Minibinder design against hydrogenase maturation factor HypA

The target was hydrogenase maturation factor HypA from a Thermoprotei archaeon.

Target sequence: MIIFIYFFTHCDSVHEWSLAEGIYQAILEFAKNHDVKKVLEVEIKVGELMQLDLDLMKEAILMLAQGSVMEEAEIKLTVEKAAFSCEKCGHEWNFEVAKKEIEQRVSKDKLIKDDSGSLDLPLHYIPGLVYALATCPKCGSSNILVVRGRDIKIQKITVEK

Starting binder: QLRRASRRVTYRFETYRVDDDDTSIVVARATSDDGEEDEEVVFVFYFDRNGRLIDARIETVRQ

All structures and changes in binding described here were computed from modelled interfaces, not measured.

1. The first variant was A28->F/G51->N. Binder A28, in strand 2, had no steady target contact, and loop residue G51 grazed target M50 and P127. The modelled interaction got stronger, and this became the working design. F28 packed against target I152, K153 and I154, N51 hydrogen-bonded to the target R150 backbone, and binder E39 gained a salt bridge to target K161. Either nonpolar burial or the polar contacts may have helped.

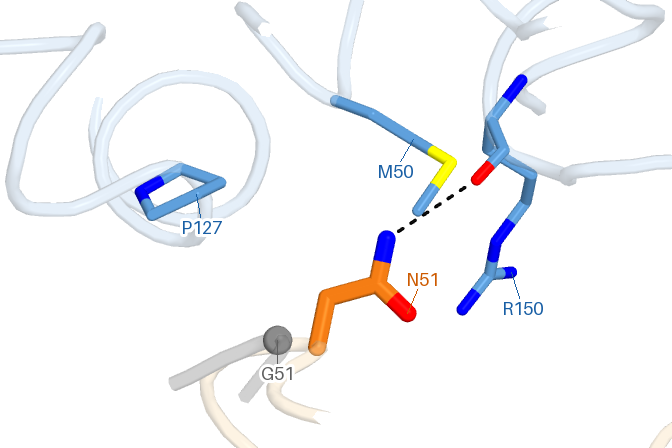
G51->N with target M50, P127 and R150, showing the old residue in gray, the new one in orange and target residues in blue. Throughout, dashed lines are the polar contacts of just the one model drawn; some don't hold up in repeat predictions, and the text doesn't count them.

2. In V9->P/R52->H, binder V9 in strand 1 had shared a backbone hydrogen bond with target V159 and rested against K161, while binder R52 had brushed target H15 and Y125. The pair was predicted to destabilize the complex greatly and was dropped. No reliable pose emerged, but proline lacks an amide hydrogen and may have disrupted the strand pairing.

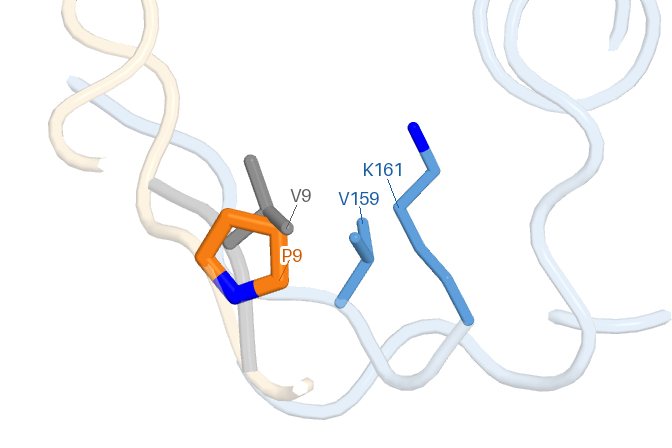
V9->P with target V159 and K161.

3. R8->T/F13->M/F28->Y changed binder residues that lay against target L40 and T158, I154 through I157, and I152 through I154, respectively. The modelled interaction got weaker, so the working design stood. T8 made only glancing contact, M13 kept a backbone bond to target Q155 but traded K156 for F30, and Y28 hydrogen-bonded to the target I152 backbone. Binder E39 also lost its salt bridge. These losses perhaps outweighed the new contacts.

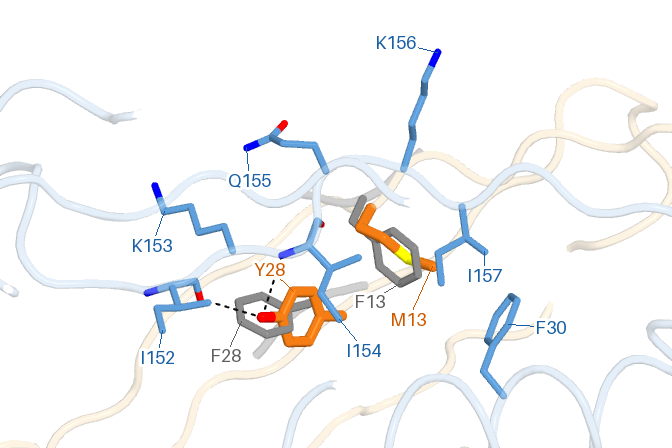
F13->M/F28->Y with target F30 and I152 through I157.

4. Before R17->Q/F28->L, binder R17 in strand 1 formed a salt bridge with target D151 beside the like-charged R150, and binder F28 covered target I152 through I154. The variant was discarded after the modelled interaction got much weaker. Its placement was uncertain; losing the charge pair, the broad aromatic surface or both could have been responsible.

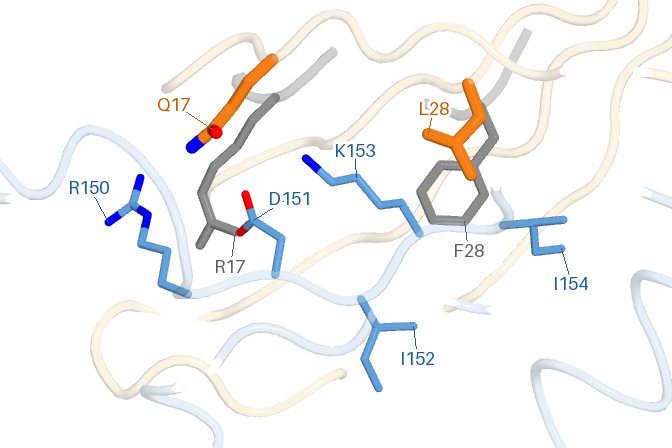
R17->Q/F28->L with target R150 through I154.

5. Y11->I/N50->V replaced a strand 1 tyrosine that packed against target F30 and hydrogen-bonded to K161 and the I157 backbone, plus a loop residue with no steady partner. It was predicted to destabilize the complex severely and was not kept. The model settled on no clear pose, though isoleucine would lack the reach and hydroxyl of tyrosine.

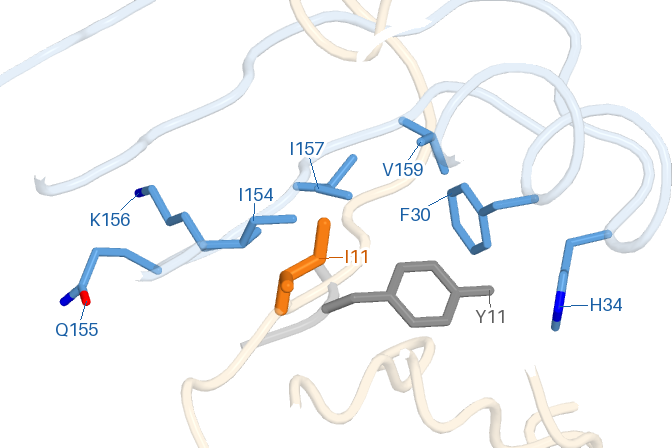
Y11->I laid onto the earlier design's pose, with target F30, H34 and I157.

6. R17->Q/F45->Y altered the binder's salt-bridge partner for target D151 and a strand 3 ring resting on target I23. The modelled interaction got far weaker, and neither substitution was retained. No dependable structure resulted. A hydroxyl may have been unwelcome beside nonpolar I23, but R17->Q also appeared in variant 4 and could have contributed to both results.

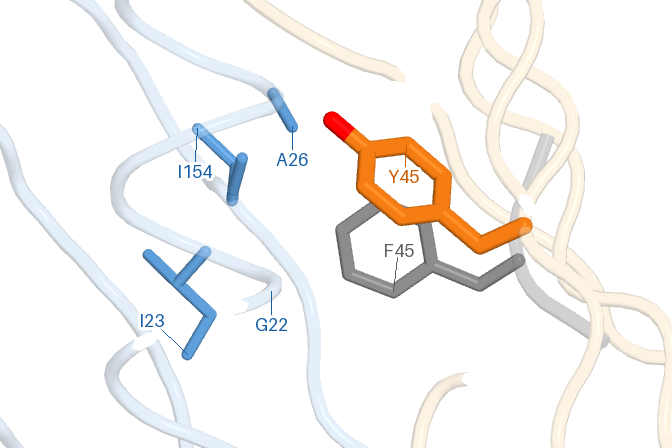
F45->Y with target G22, I23, A26 and I154.

7. In V9->L/N51->Y/T60->N, binder V9 had paired with target V159, binder N51 had bonded to the target R150 backbone, and binder T60 had leaned on target H34. Together the substitutions were predicted to destabilize the complex greatly, and they were set aside. With no trustworthy pose, crowding by the larger side chains remained only a guess.

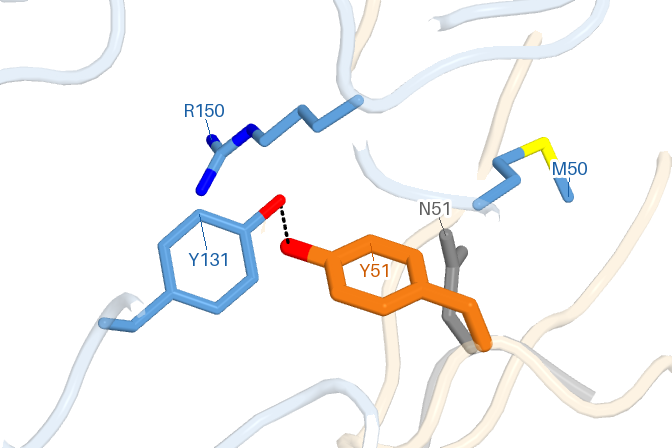
N51->Y with target M50, Y131 and R150.

8. Next came S6->P/S32->P/T60->S. Binder loop residue S6 had hydrogen-bonded to target E160, while binder S32 had no steady contact and T60 packed against target H34. The variant was predicted to stabilize the complex and became the working design. P6 lay against E160 without the hydrogen bond, P32 remained free, and S60 only skimmed H34. The contacts did not explain the gain, although the prolines may have stiffened their loops.

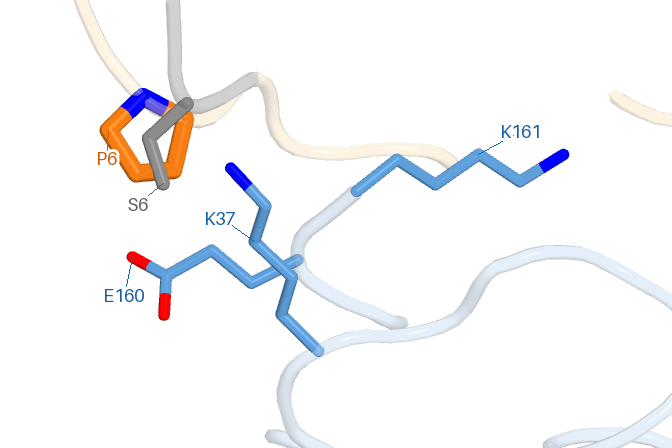
S6->P with target K37, E160 and K161.

9. V26->L/E37->D involved a strand 2 valine that just reached target I152 and a loop glutamate without a steady partner. The modelled interaction got stronger, and both substitutions were carried forward. L26 packed against target D151 and D37 stayed unengaged, while binder F28 lost its packing against target I152. Leucine's longer reach was a plausible cause of the gain.

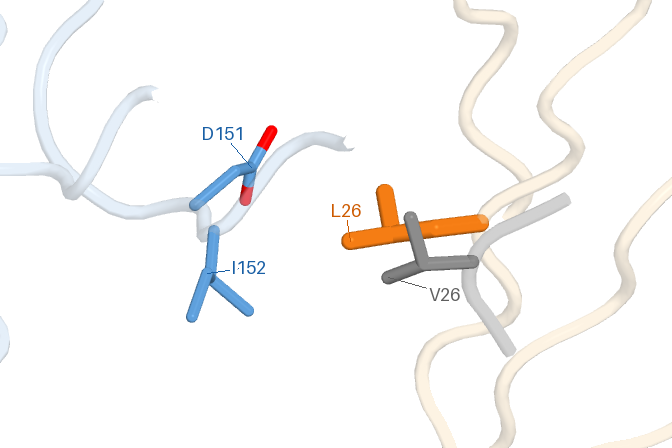
V26->L with target D151 and I152.

10. In L26->Y/I58->P, binder L26 had touched target D151, and binder I58 in strand 4 had sat against target helix residues E29 and F30. A much weaker modelled interaction left the working design unchanged. The binder could not be placed reliably; proline may have distorted strand 4, or tyrosine may have been too bulky.

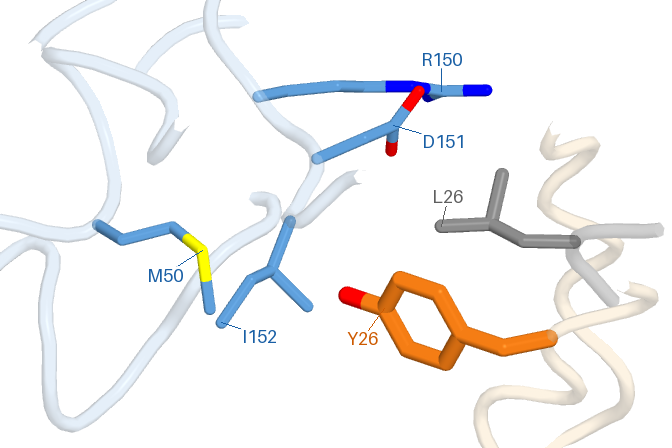
L26->Y with target M50, R150, D151 and I152.

11. D55->A/I58->V changed two strand 4 residues, the first lacking steady contact and the second resting on target E29 and F30. The pair was predicted to stabilize the complex and was adopted. A55 lightly touched target F7, and V58 added target A26 to the earlier contacts. Removing a charge near a phenylalanine may have helped, as may fitting a smaller, strand-favoring side chain against the helix.

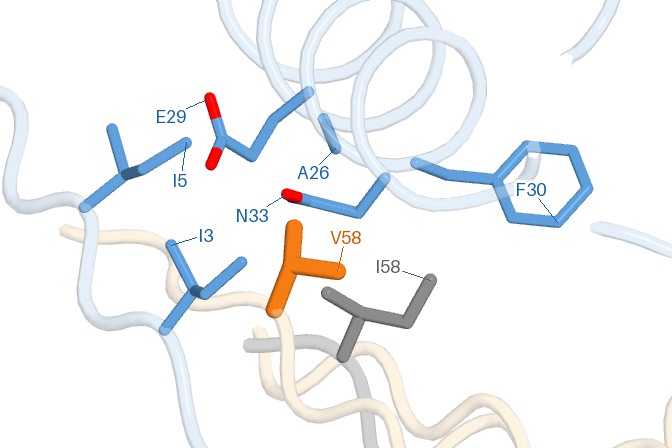
I58->V with target A26, E29 and F30.

12. V27->I enlarged a strand 2 residue that had no lasting target contact. The modelled interaction was essentially unchanged, and valine stayed. Isoleucine found no partner either, suggesting that this side chain lay outside the interface.

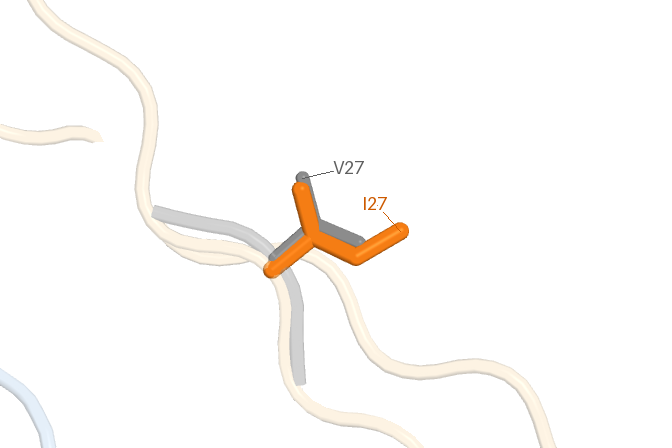
V27->I, with no target residue close enough to draw.

13. R62->Q neutralized a binder loop residue that grazed target M1. Predicted stability stayed about the same, so arginine was retained. Q62 had no steady contact, and binder E39 lost a hydrogen bond to target H34, so neither interaction seemed to contribute much.

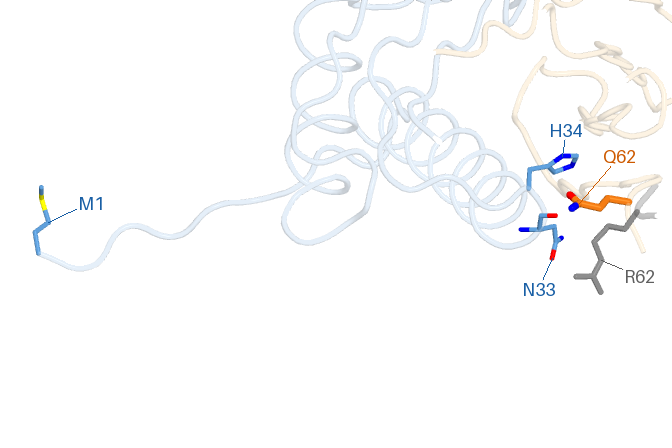
R62->Q with target M1, N33 and H34.

14. R7->N replaced a strand 1 arginine that packed against target K161 and shared a backbone hydrogen bond with it, despite their like charges. The modelled interaction hardly changed, and the substitution was not taken up. N7 preserved both the packing and the bond, which probably mattered more here than charge.

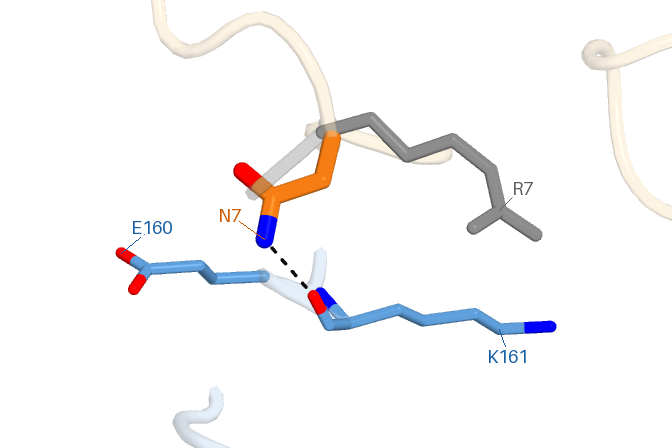
R7->N with target E160 and K161.

15. G35->P/E39->Y altered two binder loop residues: G35 had no steady partner, while E39 packed against and hydrogen-bonded to target H34. The variant was predicted to destabilize the complex sharply and was rejected. It gave no reliable pose. Since variant 13 had tolerated losing that hydrogen bond, loop strain from proline, tyrosine's bulk or the lost charge seemed likelier causes.

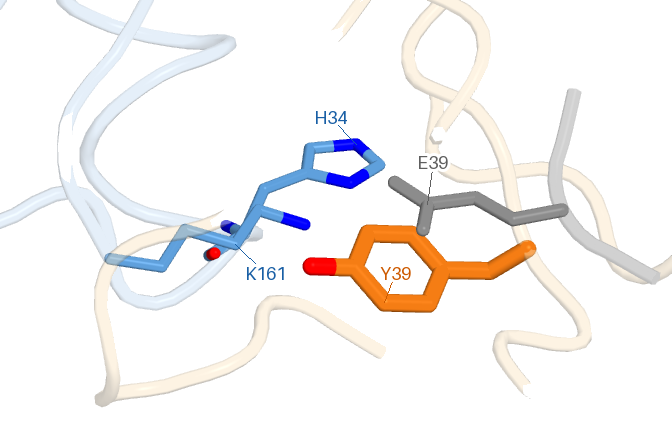
E39->Y laid onto the earlier design's pose, with target H34 and K161.

16. A56->V changed a strand 4 alanine that lay against target F7. The modelled interaction got stronger, making this the working design. V56 formed a backbone hydrogen bond with target Y6 and packed against F8 and G22. Binder I54 gained a backbone bond to target F8, and binder L53 and A55 gained packing, although V58 lost its contact with target F30. Valine's preference for strands probably helped this edge pair with the target's N-terminal strand.

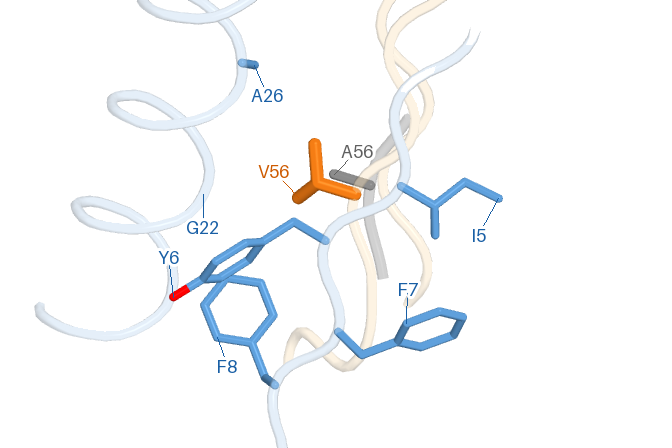
A56->V with target Y6, F7, F8 and G22.

17. In R52->N/I54->L, binder R52 had hydrogen-bonded to the backbone of target C11 and S13, and binder I54 had paired with target F8. The modelled interaction got far weaker, and the variant was dropped. Its pose was unresolved. Asparagine may have been too short to reach the target loop, and leucine favors strands less than isoleucine does.

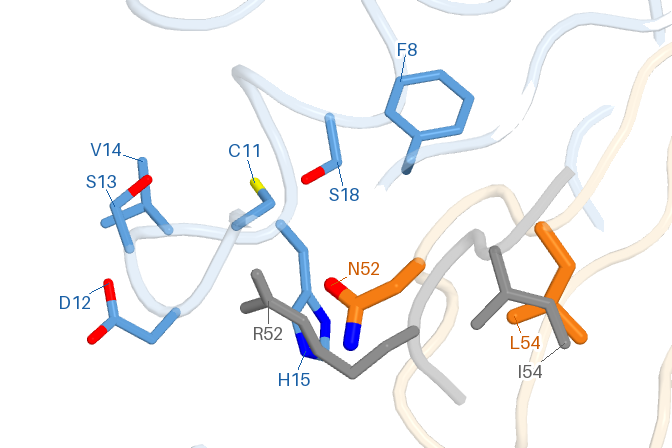
R52->N/I54->L laid onto the earlier design's pose, with target F8, C11 and S13.

The best design was variant 16, whose modelled interaction was far stronger than that of the starting binder, with a confidently predicted interface. It carried S6->P/V26->L/A28->F/S32->P/E37->D/G51->N/D55->A/A56->V/I58->V/T60->S.

Final binder: QLRRAPRRVTYRFETYRVDDDDTSILVFRATPDDGEDDEEVVFVFYFDRNNRLIAVRVESVRQ

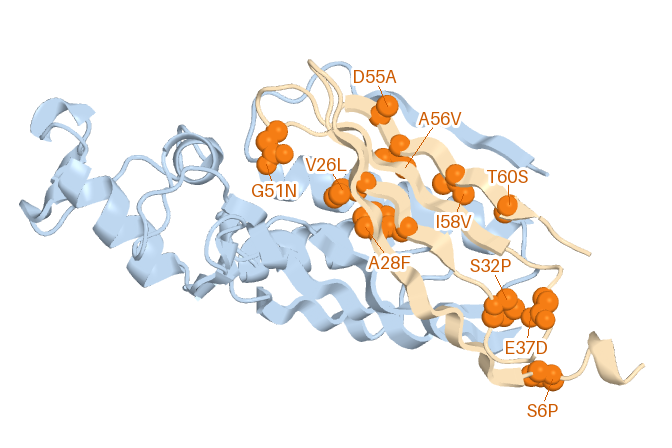
The final complex, with the target in pale blue, the binder in pale orange and side chains that differ from the start as orange spheres.

Overall, the predictions favored a binder that paired backbones with two target strands. Binder positions 7, 9, 11 and 13 ran along target Q155 through K161, and binder positions 54, 56, 58 and 60 along target I2 through F8. Compact, beta-branched side chains suited the middle of this second edge, where V56 was the only gain isolated by a single substitution. Between the edges, binder Y11, F13, F28, F43, F45 and F47 supplied aromatic cover for nonpolar target residues, including L19, I23, F30, I154 and I157.

At the rim, the favored binder had leucine at 26, arginine at 17 opposite target D151, and a long hydrogen-bond donor at 52, though these were tested only in combinations. Binder positions 7, 27 and 62 tolerated the substitutions tried. The predictions argued against proline in the pairing strands and against shrinking or adding hydroxyls to the interface aromatics, with the caution that each such change came alongside others.